# Side-chain substitutions in a minibinder for a PilZ domain

The target is a bacterial PilZ domain-containing protein.

Target sequence: MEERRREKRAGEFQEIKEINRQPGDGSHILDLSPSGAKLETTLTFSLGEAVEFAYLKPGEAQETRHWGQVVWVLPSPTKPGRYLLGVEFLLPGG

Starting binder sequence: MEEEEEYLEEKARLFERLLKRLERVESLLRRADSSPSDFLEEFPEVVRPPEDEDDEDYLYFYKNGRVYYLSFDQIEDVLDVFEEWIEVLQ

The predicted pose of the binder on its target:
Amino acid sequence: MEERRREKRAGEFQEIKEINRQPGDGSHILDLSPSGAKLETTLTFSLGEAVEFAYLKPGEAQETRHWGQVVWVLPSPTKPGRYLLGVEFLLPGG
Amino acid sequence: MEEEEEYLEEKARLFERLLKRLERVESLLRRADSSPSDFLEEFPEVVRPPEDEDDEDYLYFYKNGRVYYLSFDQIEDVLDVFEEWIEVLQ
């Protein structure tokens, strides 16, 4: 019944190296703005929980780190056992 | 004309647009989910902010007795996830 939907192409995904000083292990940034981010992870978070995550852009030597607060958590519609979470950066411009 | 009133009118218009989208997405999700799961309890119940001094670009809503603060961008991300759920549940 369902037609194959268009996939995300040109991967905007950035692999997360660390979350709260733990290995990110398959976690990804799905969307990133100066004030916040949308993440996909197997880790569980509570609303209001502080979160720090780090990633390394291709070709860069230093990790980029963001620090913020979890403002929503929803189960992934396409990947069982994974969660999507919204992070509001406490210091925008990240 | 007063600049602050124009700003407040624009914010109110954006708020009403988001509220209408929230209502439509909730309706579609409930129809698609024949056995409502716990994640329907996470659907936001949006309220207007207090007479504002602090959070001009945020909306306040209550969920399970707790107050949450979401920017317009975060609300749109939440709605996008719920729309993906509607597609999966159909």

Every structure and binding outcome here comes from computation, and none has been measured.

## Helix 3, the strands and nearby loops

The first mutant of the binder combines Tyr68Phe, Gln74His and Glu76Tyr. Think of this set as a predicted upgrade to binding. On strand 2, Phe68 keeps the contact with target Leu47 and adds Gly48. On helix 3, His74 preserves the glutamine's contacts with target Val71 and Trp72, including the hydrogen bond to Trp72, but trades a hydrogen bond to the Val87 backbone for one to Glu88. It also packs along target Gly86 to Glu88.

Where Glu76 had no steady partner, Tyr76 lies against target Glu3, Arg4 and Arg5 and hydrogen-bonds to the Arg4 backbone. Aromatic rings offer broad faces for packing, which may account for the gain, though no single substitution can claim it. All three enter the running best.

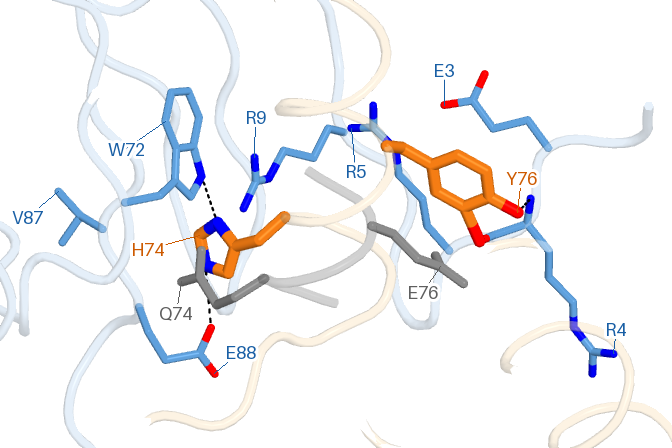
Gln74His and Glu76Tyr, with old side chains in gray, new ones in orange, and target residues including Arg4, Arg5, Trp72 and Glu88 in blue. Each close-up shows one of several predicted models, with close polar atoms joined by dashes; some don't hold up in repeat predictions, and the text doesn't count them.

Introducing Glu6Arg and Pro44Glu is expected to lower binding sharply, and the mutant has no reliable placement on the target. Glu6, in helix 1, had no lasting contact, whereas the loop residue Pro44 rested on target Leu47. Glutamate would put a charge beside that nonpolar side chain and loosen the loop, but the charge reversal at position 6 could also contribute. Neither is kept.

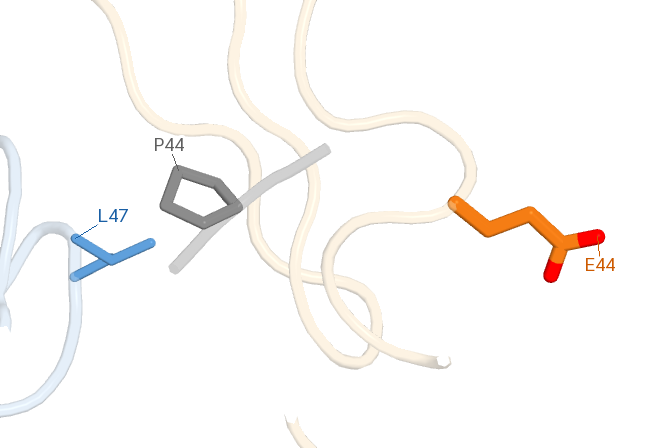
Pro44Glu near target Leu47, overlaid on the earlier design's pose.

For Trp85Phe, the computed verdict is strongly unfavorable, with no dependable complex emerging. Trp85, on helix 3, covers target Pro75, Ser76 and Pro77 and hydrogen-bonds to the Pro75 backbone. Phenylalanine is smaller and lacks the indole NH, so the likely cost is both coverage and a polar anchor. Trp85 stays.

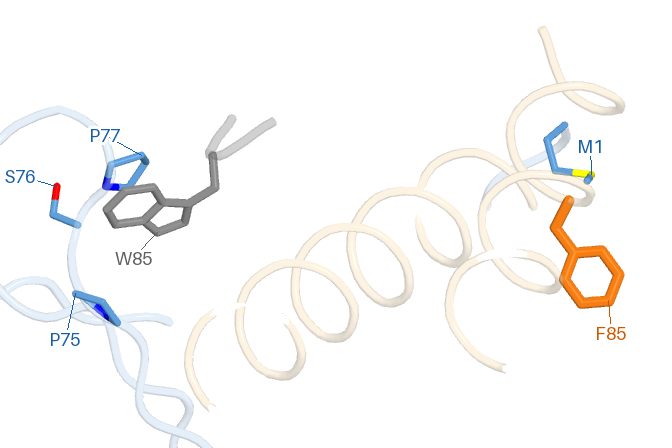
Trp85Phe set onto the earlier pose, beside target Pro75, Ser76 and Pro77.

The predicted consequence of Tyr60Leu for complex formation is a large loss, leaving the binder's position uncertain. Tyr60, on strand 1, has no steady contact with the target, so the contacts do not explain this. The ring may help support the binder's own fold, and it is retained.

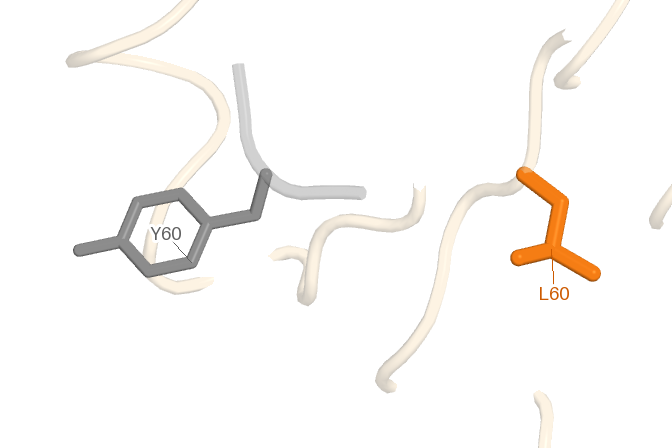
Tyr60Leu superimposed on the earlier pose, with no target residue near enough to draw.

Asp57Gly is, by prediction, a probable severe impairment, and no convincing bound arrangement appears. This loop aspartate also lacks a persistent target partner. Glycine allows the backbone more freedom, which could unsettle the loop leading into strand 1, but that is conjecture. The running best is unchanged.

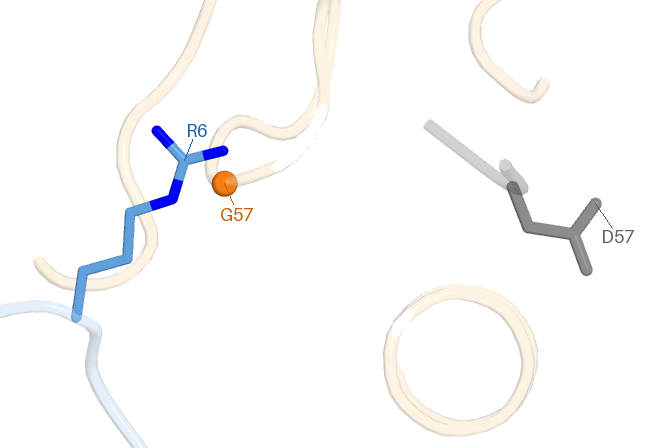
Asp57Gly near target Arg6, shown on the earlier design's pose.

Think of Lys63Arg with Arg66Lys as a major downgrade in modelled binding. On strand 1, Arg63 packs against target Leu47 as the lysine did. On strand 2, however, Lys66 loses the arginine's hydrogen bond to the Leu47 backbone and finds no replacement. Binder Glu10 and Asp77 also slip away from target Arg4 and Lys38, respectively, although binder Tyr69 gains Glu88. Both swaps conserve charge, which suggests that reach and hydrogen-bond geometry matter here. The pair is dropped.

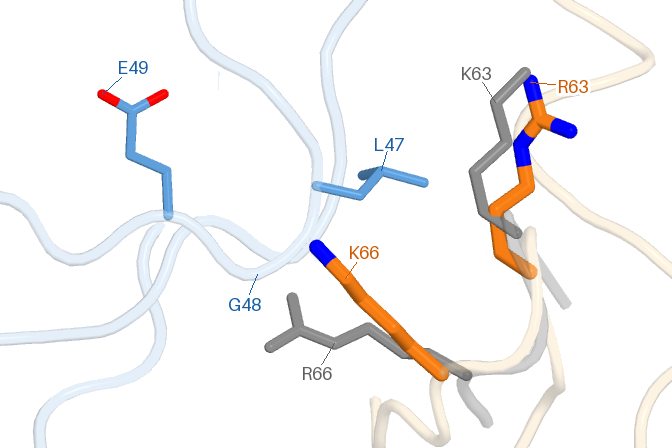
Arg66Lys and Lys63Arg alongside target Leu47, Gly48 and Glu49.

## The middle of helix 3 and its surroundings

Introducing Phe43His and Val81Leu is predicted to weaken binding greatly, and the mutant cannot be placed with confidence. The loop residue Phe43 packed against target Leu74, while Val81, on helix 3, nestled against target Trp72, Leu74 and Leu84. Histidine brings polarity to this hydrophobic patch, and the longer leucine may crowd it. Either could be responsible, and neither is carried forward.

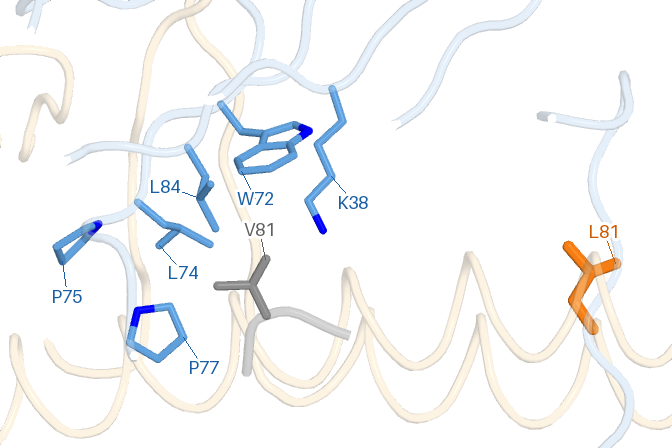
Val81Leu placed on the earlier pose among target Trp72, Leu74 and Leu84.

Taken together, Glu6Leu, Arg66Ala and Asp77Asn are computed to be highly unfavorable and yield no trustworthy complex. Glu6 had no regular partner, but alanine at 66 removes the arginine that engaged the backbone of target Leu47. Asp77, on helix 3, formed salt bridges with target Arg5 and Arg9 and packed against Lys38 and Trp72. Neutral asparagine would ease repulsion from nearby target Asp31 at the price of those salt bridges, plausibly a poor trade. The set is discarded.

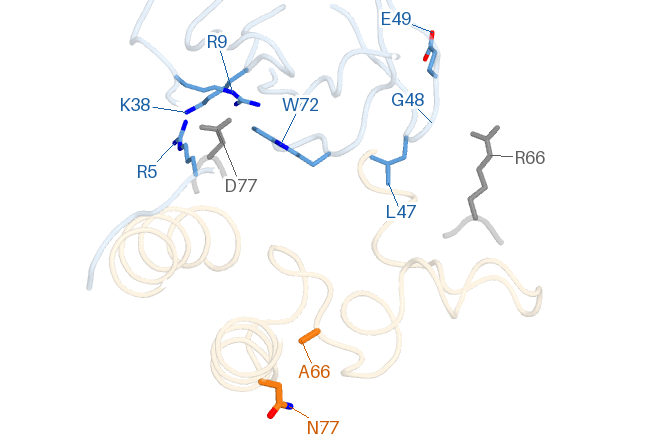
Asp77Asn and Arg66Ala overlaid on the earlier pose, with target Arg5, Arg9, Lys38, Leu47 and Trp72.

Phe68Tyr, which restores the starting residue, brings a large predicted loss, with no well-defined binding mode. Phe68 lay against target Leu47 and Gly48, where an added hydroxyl on the ring tip might fit awkwardly. Yet tyrosine packed against Leu47 in the starting design, so the contacts do not account for so steep a fall. The running best keeps Phe68.

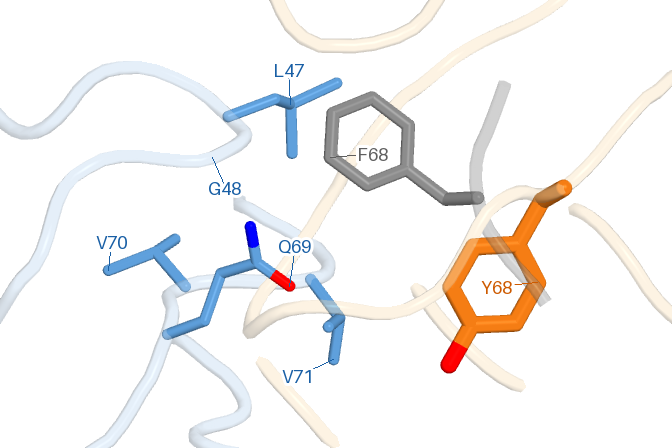
Phe68Tyr on the earlier design's pose, near target Leu47, Gly48 and Val71.

Ser71Pro probably impairs binding severely, according to a prediction that leaves the docking unresolved. Ser71 only grazes target Glu88, but it links strand 2 to helix 3, both of which contact the target. Proline restricts the backbone and removes its NH, so it may misalign the two elements. Serine remains.

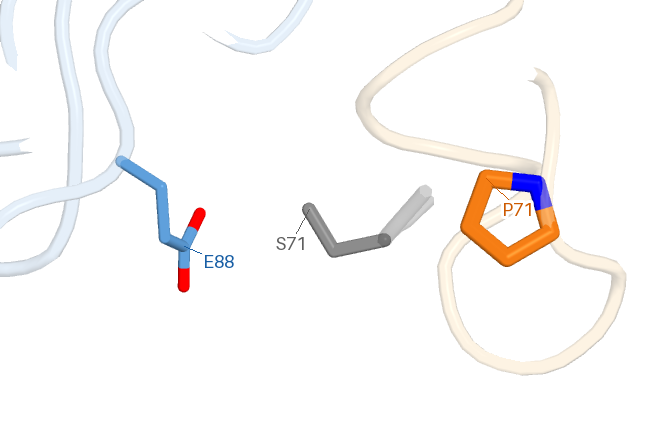
Ser71Pro next to target Glu88, superimposed on the earlier pose.

Think of Glu10Arg, Asp73Lys and Val81Ile together as a steep predicted downgrade, without a credible bound structure. Glu10, on helix 1, made a salt bridge and a hydrogen bond with target Arg4. Asp73, on helix 3, touched target Arg5, though it also sat near the like-charged Glu7. Both replacements bring positive charge toward an arginine-rich segment, while isoleucine adds bulk against target Trp72, Leu74 and Leu84. Repulsion and crowding are both plausible, and none of the three is kept.

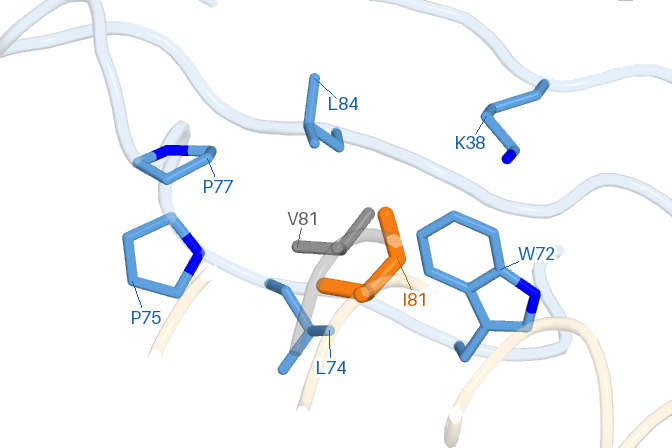
Val81Ile with target residues including Trp72, Leu74 and Leu84.

## Helix 2 and strand 2

Introducing Phe39Met and Glu42Leu into helix 2 is expected to raise binding. Phe39 touched target Leu74 and Pro75, whereas Met39 touches only Pro75. Glu42 merely brushed target Phe45, Leu47 and Val73, but Leu42 settles onto Pro75, as does binder Phe43. Binder Glu10, Pro44 and Asp73 lose their packing with target Arg4, Leu47 and Arg5, respectively. Gathering nonpolar side chains around the proline ring may outweigh those losses, although the two substitutions cannot be separated. Both join the running best.

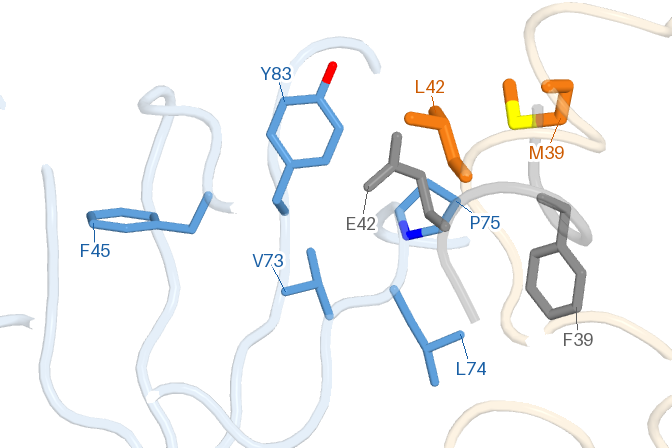
Glu42Leu and Phe39Met near target Val73, Leu74, Pro75 and Tyr83.

Phe68Thr receives a favorable call for predicted binding. The phenylalanine packed against target Leu47, Gly48 and Gln69. Thr68 keeps Leu47, gives up the other two, and both packs against target Val71 and hydrogen-bonds to its backbone. Binder Arg66 also gains packing with target Ser46 and Leu47. Threonine is compact and well suited to strands, and it may let strand 2 sit closer than either aromatic residue does. This substitution is carried forward.

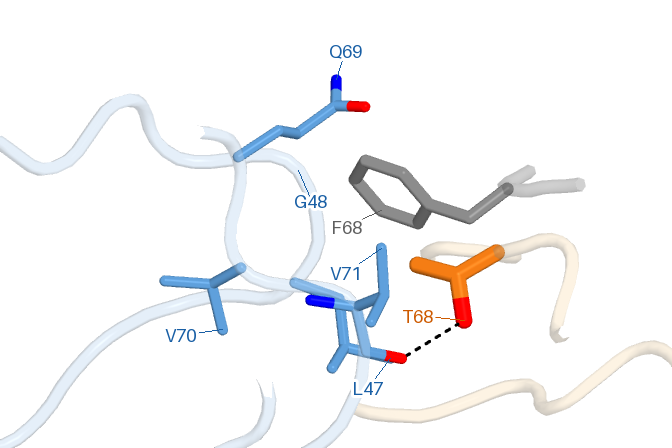
Phe68Thr beside target Leu47, Gly48, Gln69 and Val71.

## Along helix 3 and in the flanking regions

For Pro44Lys, Asn64Asp and Trp85Phe together, the modelled consequence is a large loss, and no reliable complex forms. Pro44 rests on target Leu74 in the running best, while the loop residue Asn64 has no steady partner. Lysine would bring a charge to the hydrophobic contact, and Phe85 cannot reproduce the indole's hydrogen bond to target Pro75. Trp85Phe was damaging alone in an earlier background and could explain much of this result. The mutant is set aside.

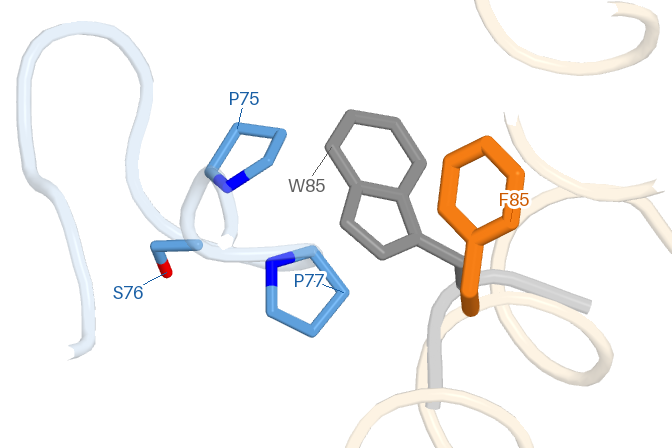
Trp85Phe facing target Pro75, Ser76 and Pro77.

Leu70Ile, Glu84Phe and Trp85Phe amount to a probable severe impairment, with the predicted placement again uncertain. Leu70, on strand 2, packed against target Val71 and Trp72, and isoleucine would shift its branch point toward the backbone. Glu84, on helix 3, touched target Pro77. An aromatic ring could suit that proline, but with Trp85 also replaced, neither of the other substitutions can be judged alone. None is adopted.

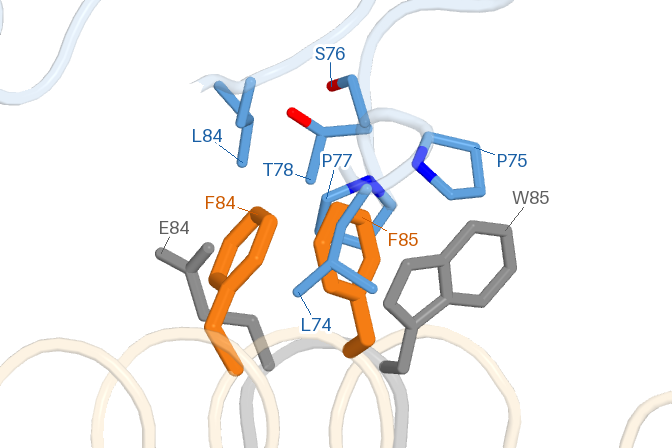
Trp85Phe and Glu84Phe laid over the earlier pose, near target Pro75, Ser76, Pro77 and Thr78.

Think of Leu40Ile with Trp85Phe as a downgrade in predicted binding. Position 40, on helix 2, has no steady target contact with either side chain. Phe85 still packs against target Pro75 and Pro77 but loses Ser76 and the hydrogen bond to the Pro75 backbone. Binder Val81 gains Pro77, while Val88 loses it and Val78 loses target Leu74. This supports the inference that phenylalanine does only part of the tryptophan's job. The running best stands.

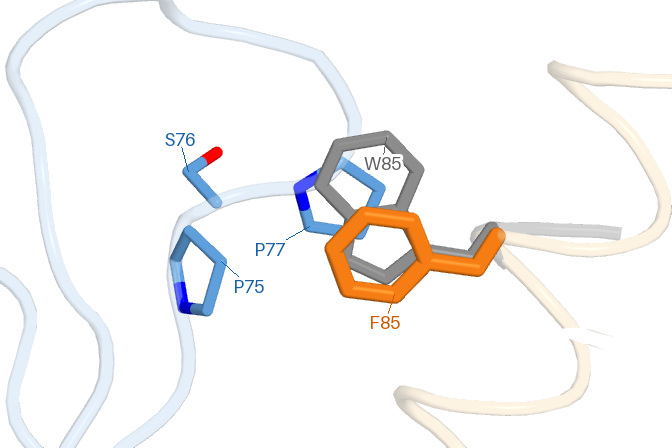
Trp85Phe with the target segment from Pro75 to Pro77.

Introducing Lys63Phe and Val81Asp is predicted to reduce binding drastically, leaving no dependable pose. Lys63 only skims target Leu47, whereas Val81 sits against target Trp72, Leu74 and Leu84. Burying a carboxylate among those side chains would strip it of water without supplying a counter-charge. That makes Val81Asp the likelier cause, though it is not tested alone. Both are rejected.

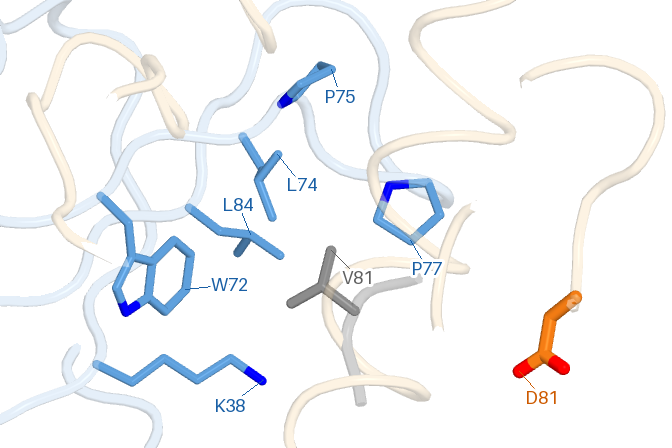
Val81Asp overlaid on the earlier pose, facing target Trp72, Leu74 and Leu84.

The computed assessment of His74Tyr is unfavorable. Tyr74 retains packing with target Val71 and Trp72 and a hydrogen bond to Glu88, which it also packs against. It loses the hydrogen bond to Trp72 and the contacts with target Gly86 and Val87, and binder Thr68 and Leu70 stop packing against Val71. The larger ring may push strand 2 away, and it lacks the pair of ring nitrogens that lets histidine bridge polar partners. His74 is retained.

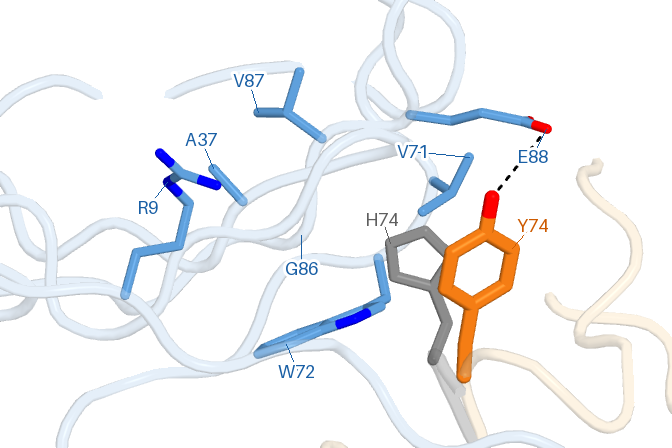
His74Tyr among target Val71, Trp72, Gly86, Val87 and Glu88.

Tyr7Phe with Asp57Gly produces a loss in predicted binding. Neither original residue had a steady target contact. Phe7, on helix 1, just brushes target Arg6, and Gly57 remains unengaged. Farther away, binder Pro44, Arg66 and Thr68 lose packing with target Leu74, Ser46 and Val71, respectively. An indirect shift is plausible, given the earlier result for Asp57Gly alone, but the local contacts offer no explanation. Neither substitution is kept.

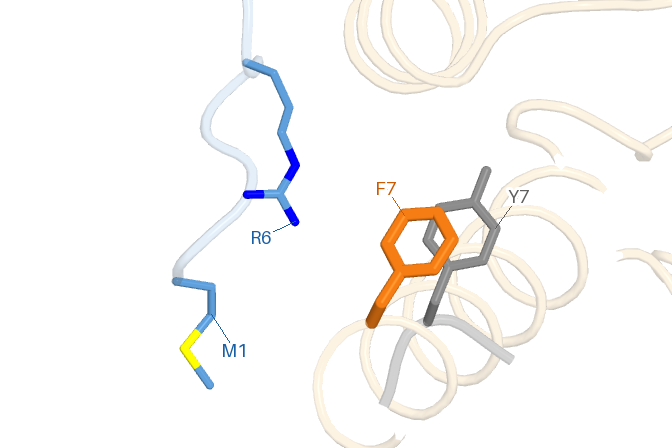
Tyr7Phe near target Met1 and Arg6.

## The interface as a whole

The best design overall carries Phe39Met, Glu42Leu, Tyr68Thr, Gln74His and Glu76Tyr. Its predicted binding is far better than that of the starting design, and its interface is modelled with confidence.

Final binder sequence: MEEEEEYLEEKARLFERLLKRLERVESLLRRADSSPSDMLELFPEVVRPPEDEDDEDYLYFYKNGRVTYLSFDHIYDVLDVFEEWIEVLQ

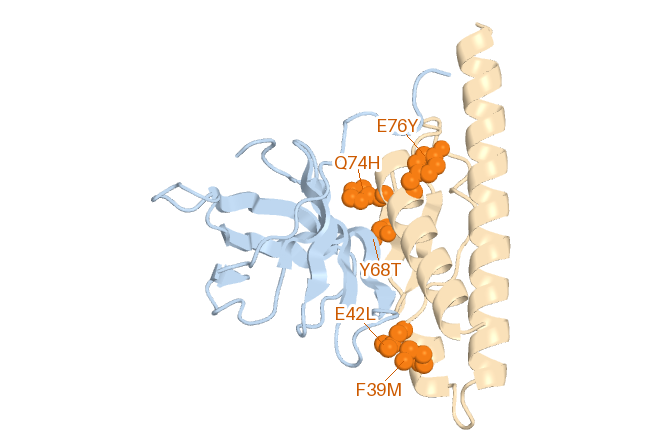
The whole final complex, with the target in pale blue, the binder in pale orange, and side chains that differ from the start as orange spheres.

The predictions favor a binder that covers the target from Val71 to Pro77 with closely fitted, mostly nonpolar side chains. Binder Leu70, Val78, Val81 and Phe82 cover the patch around target Trp72 and Leu74, while Met39, Leu42, Phe43 and Pro44 gather around target Leu74 and Pro75. Valine is the preferred residue at 81, although every alternative came with other substitutions.

Hydrogen bonds appear to hold this packing in register. The models favor tryptophan at binder position 85 for the backbone of target Pro75, histidine at 74 for target Trp72 and Glu88, threonine at 68 for the backbone of target Val71, and arginine at 66 for the backbone of target Leu47. Toward the target's arginine-rich N-terminus, they favor keeping binder Tyr76 against Arg5 and an acidic residue at 77 to pair with Arg9.

The predictions argue against phenylalanine at binder position 85, tyrosine at 68 or 74, and proline at 71. Less directly, they discourage charge at 44 or 81 and added positive charge facing the target's arginines. They also favor preserving binder Asp57 and Tyr60, which seem to matter even without a steady contact with the target.